# Shaping a nanobody against a Leptospira XRE family regulator

The target is an XRE family transcriptional regulator from Leptospira, or possibly one domain of it: MDYDPILKSIIQKIRNLRESRDMSQESVAGLEVSLRIYQKIEAGKGMPSLKTLLIIADSLGIHPKELLDVPLLRDRPLKKEFPKRKRQRVLEKKPELPLKKKTTKK

The starting binder is a nanobody: QWQLVESGGGLVQAGGSLRLSCTASGFDFDLARMGWYRQTAGNEREWVAFILSTGIPLYADSVKGRFTISRDNAKNTVYLQMNSLKPEDTAVYYCAAAVPLQGLYSWGQGTPVTVSS

The two are predicted to dock like this:
């Protein structure tokens, strides 16, 4: 079963980062991910769990959101910006608040 | 060079609590991912929890809600608070550290925990 093209792009980014950092697959997998599982993922034969992606990103020294920063996602912007919701009650009213305790001599 | 020293293990009755500590030296603790693992005789080592350098924890399902991992970067120390202990929690508990980009790991020597019924 082929991976989605976006996942393949993420996996290629992972491989490129590992190689550019001169790291072994064992070093990226760490103690938390078996080497066998990591090797399957890099070969496109395993679906990484969230735990696995967090460990990979940490080992590579990047924020996990960077794993999603791949060309296939950059090239597909949202069709339309969603409307921004605001709490209009709070923003449209500027009540005259009672003054705090009056400063007196003391 | 890189040292991890576990403490806090011992014998406790079921339902009780223990707090494990692991003090680290020889590496930049602030950058490290820290974790706790446990092992029973004849079995593979099982991860229990880890905590990222950012303070984000993750737990194994078997301990979720009963164990809490935390870190004190000022003391180079990671903790495992173990509550509502069960006989199944009996194991040798190991502290582990990994520093990003360096590919280096260190294990402690382990601290035994025994939970009697």

Every structure and binding effect described here comes from computation, not measurement. Numbering is sequential along each chain and follows no antibody scheme.

The target site includes two helical stretches. One holds E26 through A29, and the other presents nonpolar L54 and I55 beside K51, D58 and S59. Loops contribute M23, G30, L31 and E32. The nanobody meets this surface with its framework and its binding loops, CDR1, CDR2 and CDR3. Each trial modifies the running best, initially the starting design.

## Trial 1: R to N at position 33

Binder R33, in CDR1, forms salt bridges with target E32 and D58, hydrogen bonds to S59 and rests against I55. What happens with a shorter, neutral side chain?

Result: Predicted affinity decreases sharply, and the starting design stays. No reliable bound arrangement emerges, plausibly because asparagine lacks the charge and reach to link the two acids.

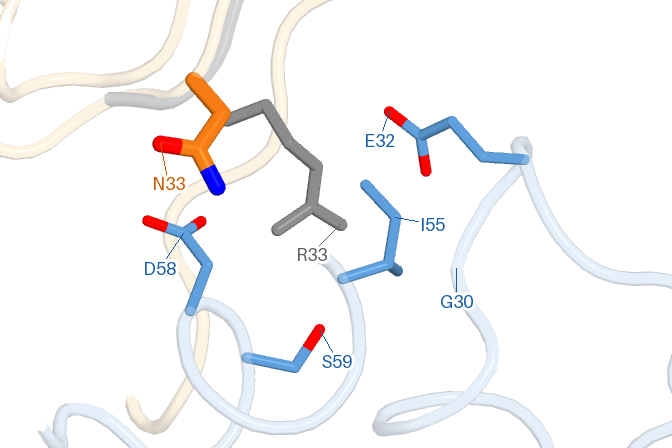
R to N at position 33, overlaid on the earlier pose, with the old side chain gray, the new one orange and target residues, including E32, D58 and S59, blue. These views use one predicted model apiece and draw its polar contacts as dashes; the text follows the consensus of the predictions, so the two can differ.

## Trial 2: L to F at position 58, A to Y at position 98

Binder L58, in CDR2, touches target K51, while A98, in CDR3, has no steady partner. How do aromatic rings fare here?

Result: The pair is predicted to improve binding and becomes the running best. F58 lies against target K51 and L54, while Y98 meets target G30 and hydrogen bonds to the S27 backbone. The pose shifts: among other changes, binder L52 gains target L54 and binder W47 loses K51. The rings probably cover more surface, though this trial cannot divide the credit.

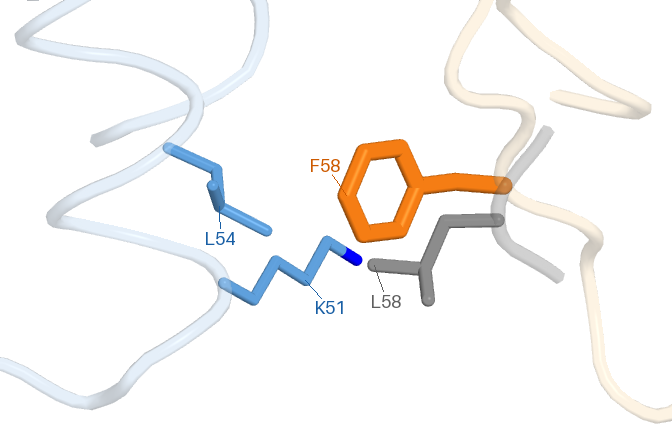
L to F at position 58, with target K51 and L54.

## Trial 3: L to D at position 52

In CDR2, binder L52 sits against target L54 and D58. What does an acid of similar size do?

Result: The substitution is predicted to be severely damaging and is dropped. The complex cannot be modelled with confidence. A carboxylate likely suits neither nonpolar L54 nor negatively charged D58.

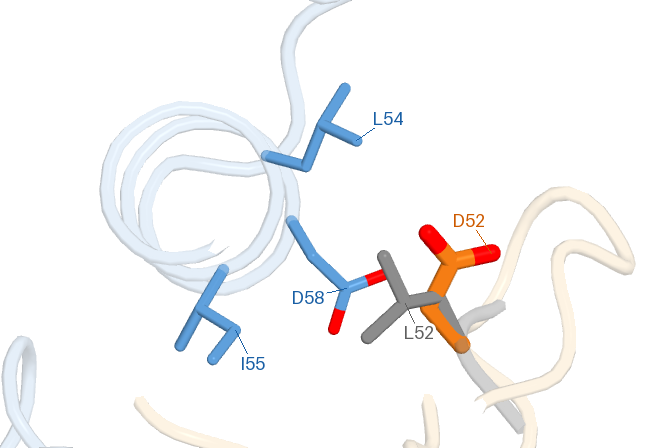
L to D at position 52, overlaid on the earlier pose, with target L54, I55 and D58.

## Trial 4: S to D at position 53, L to T at position 101

Binder S53, in CDR2, hydrogen bonds to target D58 through backbone and side chain. L101, in CDR3, touches target R21 and M23. What follows from making both more polar?

Result: This variant is far less likely to bind, by the model, and is set aside with its placement uncertain. Repulsion between binder D53 and target D58 is plausible, but lost leucine contacts could also contribute.

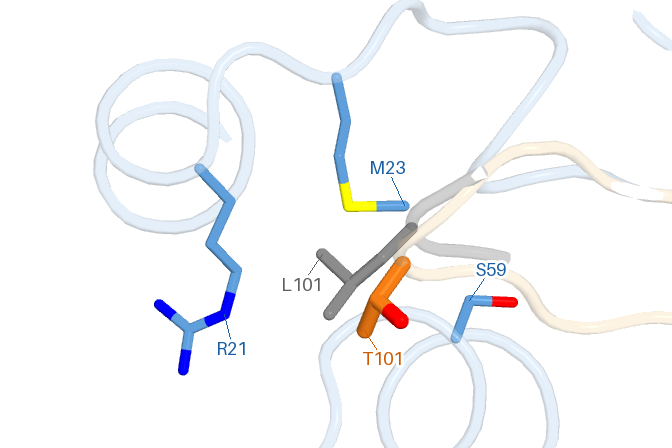
L to T at position 101, overlaid on the earlier pose, with target R21, M23 and S59.

## Trial 5: R to V at position 33, Y to F at position 105

Binder R33 bridges target E32 and D58, and Y105, in CDR3, leans on target L31. How do nonpolar replacements compare?

Result: Together they are predicted to impair binding greatly, and neither is kept. No dependable pose appears. Losing the salt bridges seems a likelier cause than losing a hydroxyl, although the substitutions are not separated.

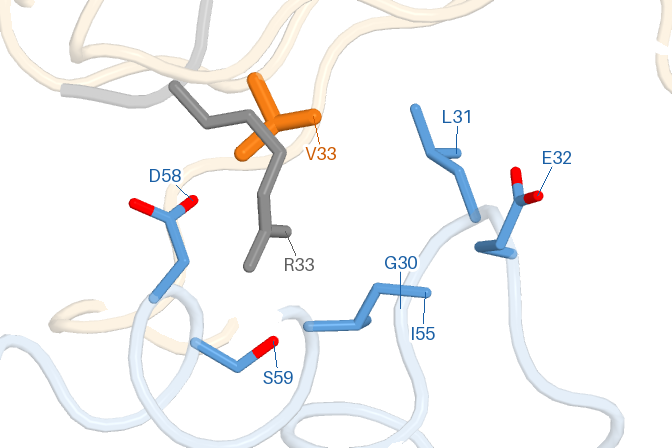
R to V at position 33, with target E32, I55, D58 and S59.

## Trial 6: D to T at position 28

Binder D28, in CDR1, makes no lasting contact with the target. Does removing its charge matter?

Result: Predicted affinity is about the same, so the running best stands. The pose shifts, but T28 also finds no steady partner, which may explain the indifference.

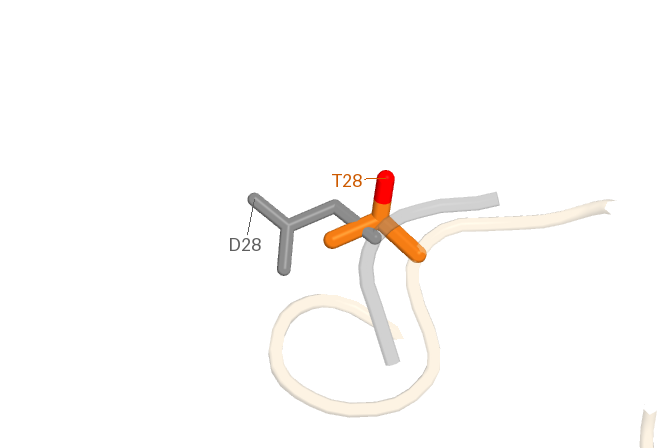
D to T at position 28, with no target residue near enough to draw.

## Trial 7: S to T at position 53

Binder S53 hydrogen bonds to target D58. What comes of keeping the hydroxyl and adding a methyl group?

Result: Predicted affinity increases, and T53 joins the running best. It preserves the hydrogen bonds and also nestles against D58. As the pose adjusts, binder Y98 gains target L31, while binder R33 loses its bond to the I55 backbone and L101 leaves target M23. A snugger fit at D58 may account for the gain.

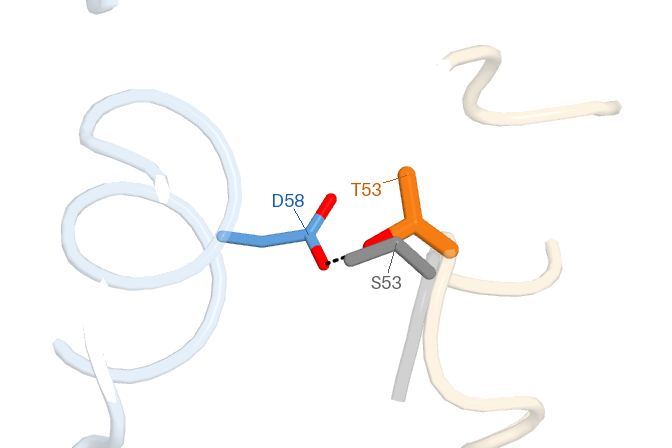
S to T at position 53, with target D58.

## Trial 8: I to L at position 56

Binder I56, in CDR2, has no consistent target contact. Does moving its branch point make a difference?

Result: The substitution is predicted to be tolerated, without gain, and is not adopted. L56 grazes target L54 while binder L52 loses its contact there, so little may change overall.

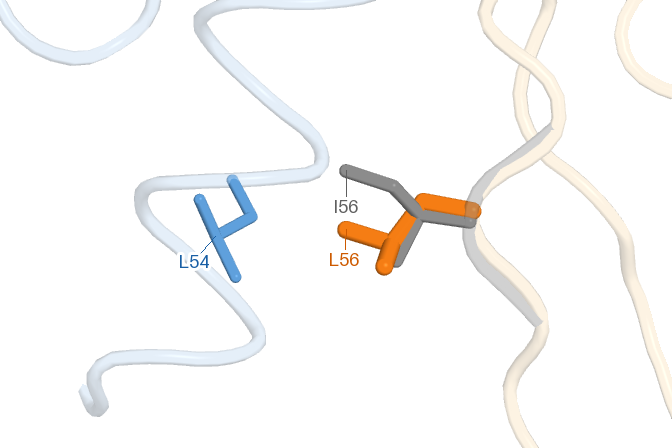
I to L at position 56, with target L54.

## Trial 9: T to S at position 53, Y to S at position 98

Binder T53 holds target D58, and Y98 covers target S27, G30 and L31. What if both become serine?

Result: This variant is expected to be a weaker binder and is dropped. S53 keeps the hydrogen bonds but loses the packing, and S98 only brushes target E32. New contacts from binder L101, Y105 and W107 apparently fail to compensate.

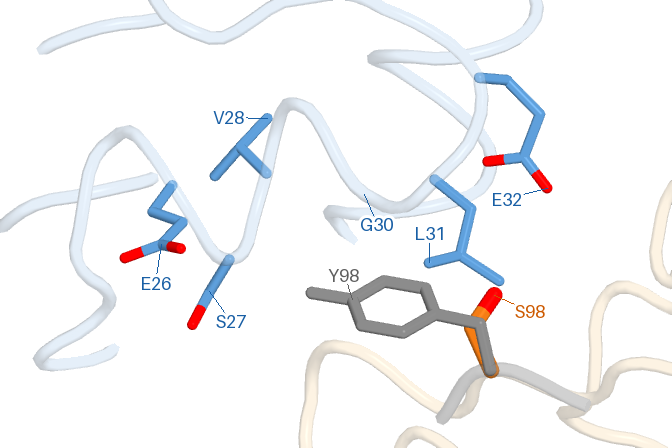
Y to S at position 98, with target S27, G30, L31 and E32.

## Trial 10: G to Y at position 103

Binder G103, in CDR3, lies just within reach of target S27. What does a large ring do here?

Result: Predicted affinity decreases steeply, so glycine stays. With no trustworthy pose, contacts cannot explain the loss. The ring may crowd the target or distort the loop.

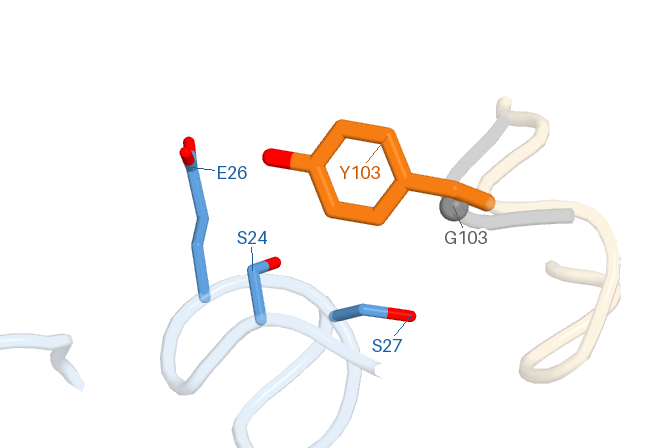
G to Y at position 103, with target S24, E26 and S27.

## Trial 11: Y to P at position 98

Binder Y98 lies across target S27, G30 and L31 and bonds to the S27 backbone. How does proline compare?

Result: It is predicted to be highly damaging and is discarded. P98 has no steady contact, and the shifted pose also costs packing on target L54, D58 and S59. Losing the aromatic surface probably matters, and proline may strain the backbone too.

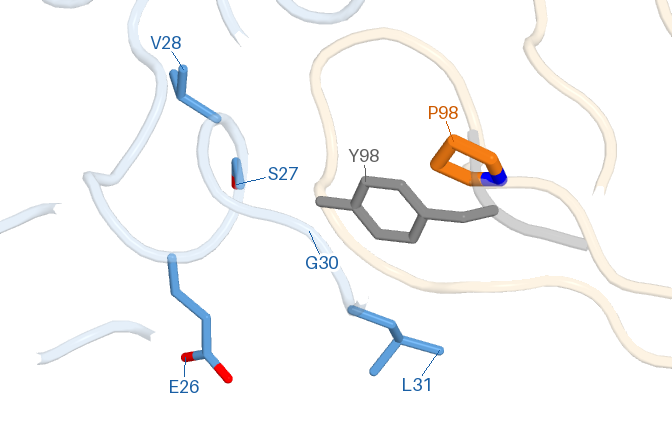
Y to P at position 98, with target S27, G30 and L31.

## Trial 12: R to G at position 33, F to Y at position 58

Binder R33 pairs with target E32 and D58, while F58 contacts target K51 and L54. What if the first loses its side chain and the second gains a hydroxyl?

Result: A much weaker binder is expected, and the running best is unchanged. The model settles on no clear pose. The missing arginine is the likelier cause, leaving the effect of Y58 unknown.

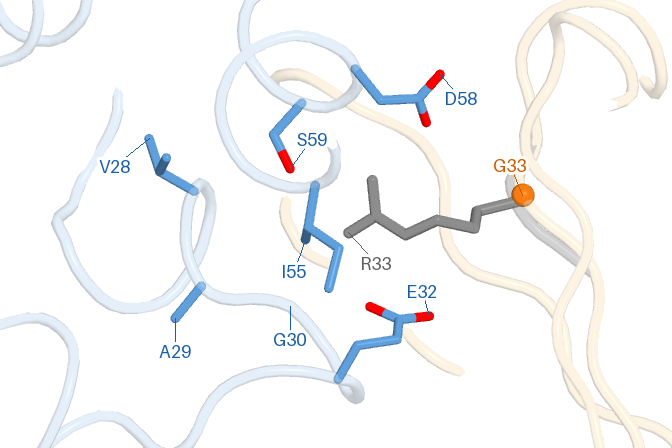
R to G at position 33, overlaid on the earlier pose, with target E32, D58 and S59.

## Trial 13: T to S at position 53, I to R at position 56

Binder T53 fits against target D58, whereas I56 has no regular partner. What follows from removing a methyl and adding a positive charge?

Result: By the model, the variant is much less likely to bind, and it is dropped without a convincing pose. Serine undoes an earlier gain, and R56 might be repelled by target K51, though no contacts establish this.

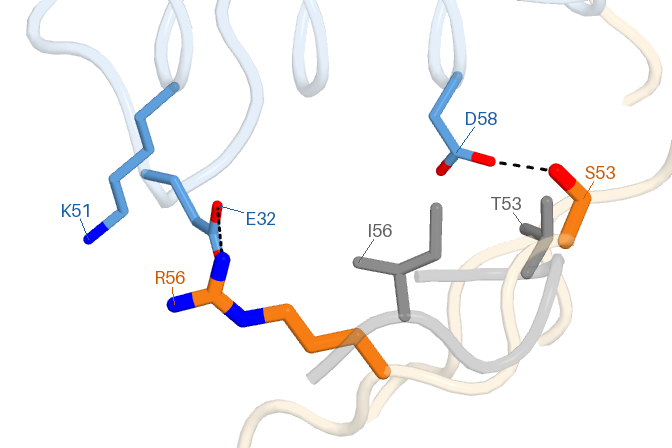
T to S at position 53 and I to R at position 56, with target E32, K51 and D58.

## Trial 14: L to R at position 104, Y to S at position 105

In CDR3, binder L104 makes no steady contact, and Y105 touches target L31. How does a more polar loop fare?

Result: The pair is predicted to be advantageous, and both substitutions enter the running best. R104 has no steady partner either, and S105 still touches L31. The contacts do not explain the gain, and neither substitution can be credited alone.

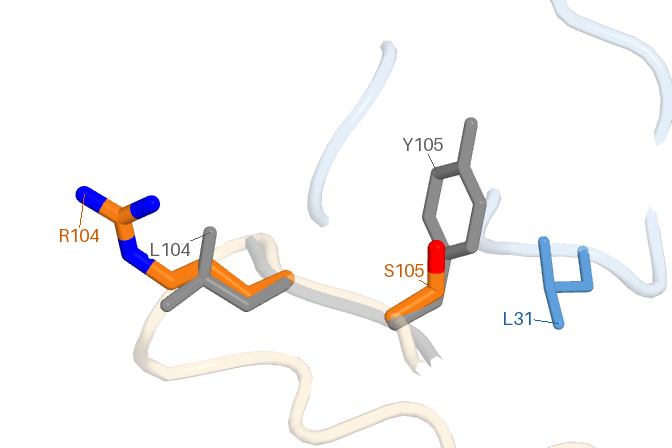
L to R at position 104 and Y to S at position 105, with target L31.

## Trial 15: G to S at position 103

Binder G103 only skims target S27. What does a small polar side chain change?

Result: Predicted affinity holds roughly level, and glycine is retained. S103 hydrogen bonds to target S27, but that bond may merely replace bonds to water. Serine seems to fit where tyrosine does not.

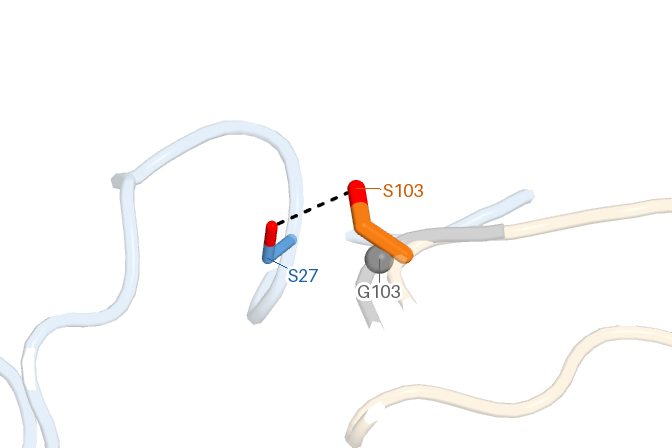
G to S at position 103, with target S27.

## Trial 16: T to S at position 53, Y to A at position 98

Binder T53 engages target D58, and Y98 spans target S27, G30 and L31. What happens when both shrink, with only a methyl left at 98?

Result: The combination is predicted to impair binding severely and is not kept. S53 retains only its hydrogen bonds, and A98 has no steady contact. The lost packing likely outweighs a new bond from binder Y37 to the target L31 backbone.

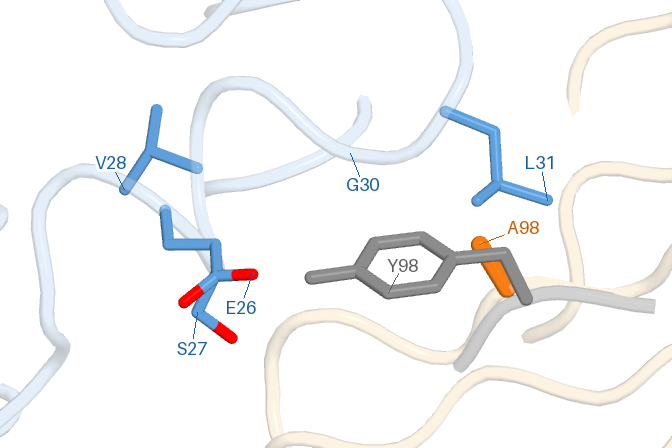
Y to A at position 98, with target S27, G30 and L31.

## Trial 17: R to K at position 33, L to H at position 52

Binder R33 links target E32, D58 and S59, while L52 rests on target L54 and D58. How do another positive residue and a polar ring perform?

Result: Predicted affinity decreases greatly, no pose is reliable, and the running best stands. Lysine may not reproduce arginine's broad hydrogen bonding, or histidine may fit poorly beside L54. The trial cannot tell these apart.

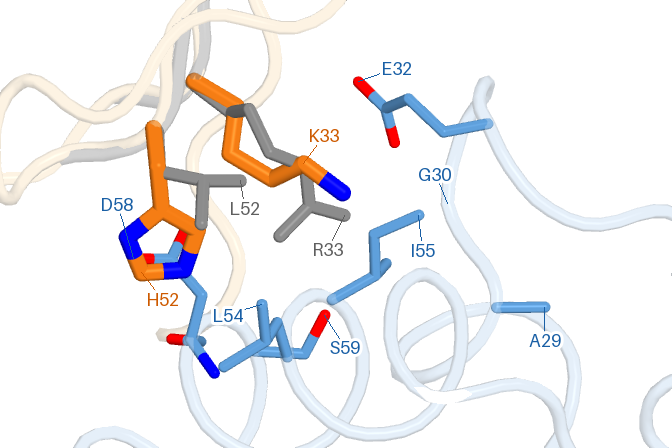
R to K at position 33 and L to H at position 52, overlaid on the earlier pose, with target E32, L54 and D58.

## Trial 18: R to F at position 33

Besides forming salt bridges, binder R33 presses against target E32. What does a bulky, uncharged ring do in its place?

Result: The variant is expected to be a far weaker binder, so arginine remains. Its placement is unresolved, and bulk alone seems unable to satisfy this acidic patch.

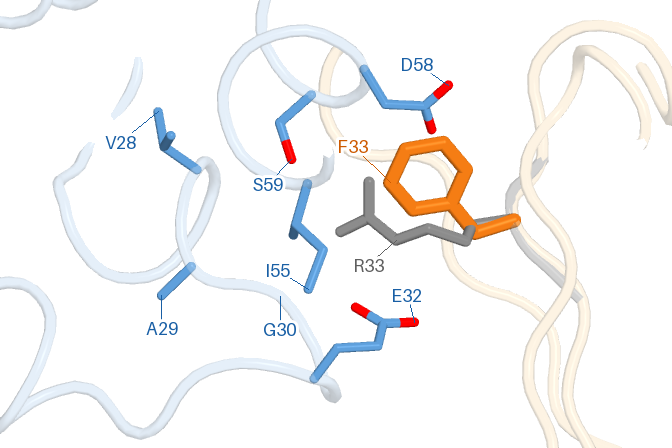
R to F at position 33, overlaid on the earlier pose, with target E32, D58 and S59.

## Trial 19: Y to F at position 98

Binder Y98 covers target S27, G30 and L31 and hydrogen bonds to the S27 backbone. How much does its hydroxyl matter?

Result: Its removal is predicted to be tolerated, with about equal binding, and tyrosine stays. F98 loses the hydrogen bond but keeps the packing, suggesting that the ring does most of the work.

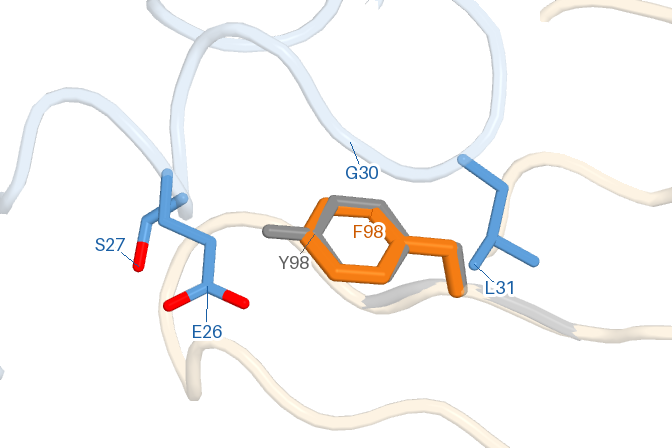
Y to F at position 98, with the old binder overlaid on the new pose beside target S27, G30 and L31.

## What this target wants from a binder

The best design overall comes from trial 14: QWQLVESGGGLVQAGGSLRLSCTASGFDFDLARMGWYRQTAGNEREWVAFILTTGIPFYADSVKGRFTISRDNAKNTVYLQMNSLKPEDTAVYYCAAYVPLQGRSSWGQGTPVTVSS

It carries T53, F58, Y98, R104 and S105, has a confidently modelled interface, and is expected to be a much stronger binder than the starting design.

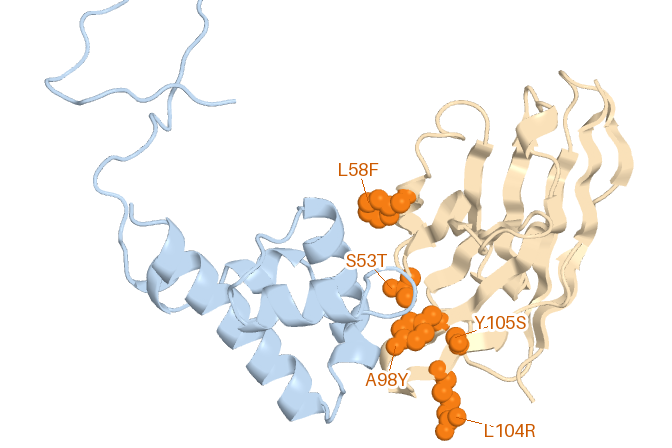
The final complex, with the target pale blue, the binder pale orange and side chains that differ from the start as orange spheres.

The predictions favor arginine at binder position 33, joining target E32, D58 and S59. In CDR2, they favor leucine at 52 against target L54 and D58, and threonine at 53 for both bonding to and packing against D58. Binder F50, never varied, covers target E32, K51 and I55. Binder F58 covers target K51 and L54, though its benefit is not isolated.

In CDR3, the predictions favor an aromatic ring at 98 over target S27, G30 and L31, with the hydroxyl optional, and a small residue at 103. Binder P100, also unvaried, touches target S59, while R104 and S105 are supported only as a pair.

The predictions argue against replacing binder R33, removing the aromatic ring at 98, adding bulk at 103, or placing an acid at 52 and possibly 53, next to target D58.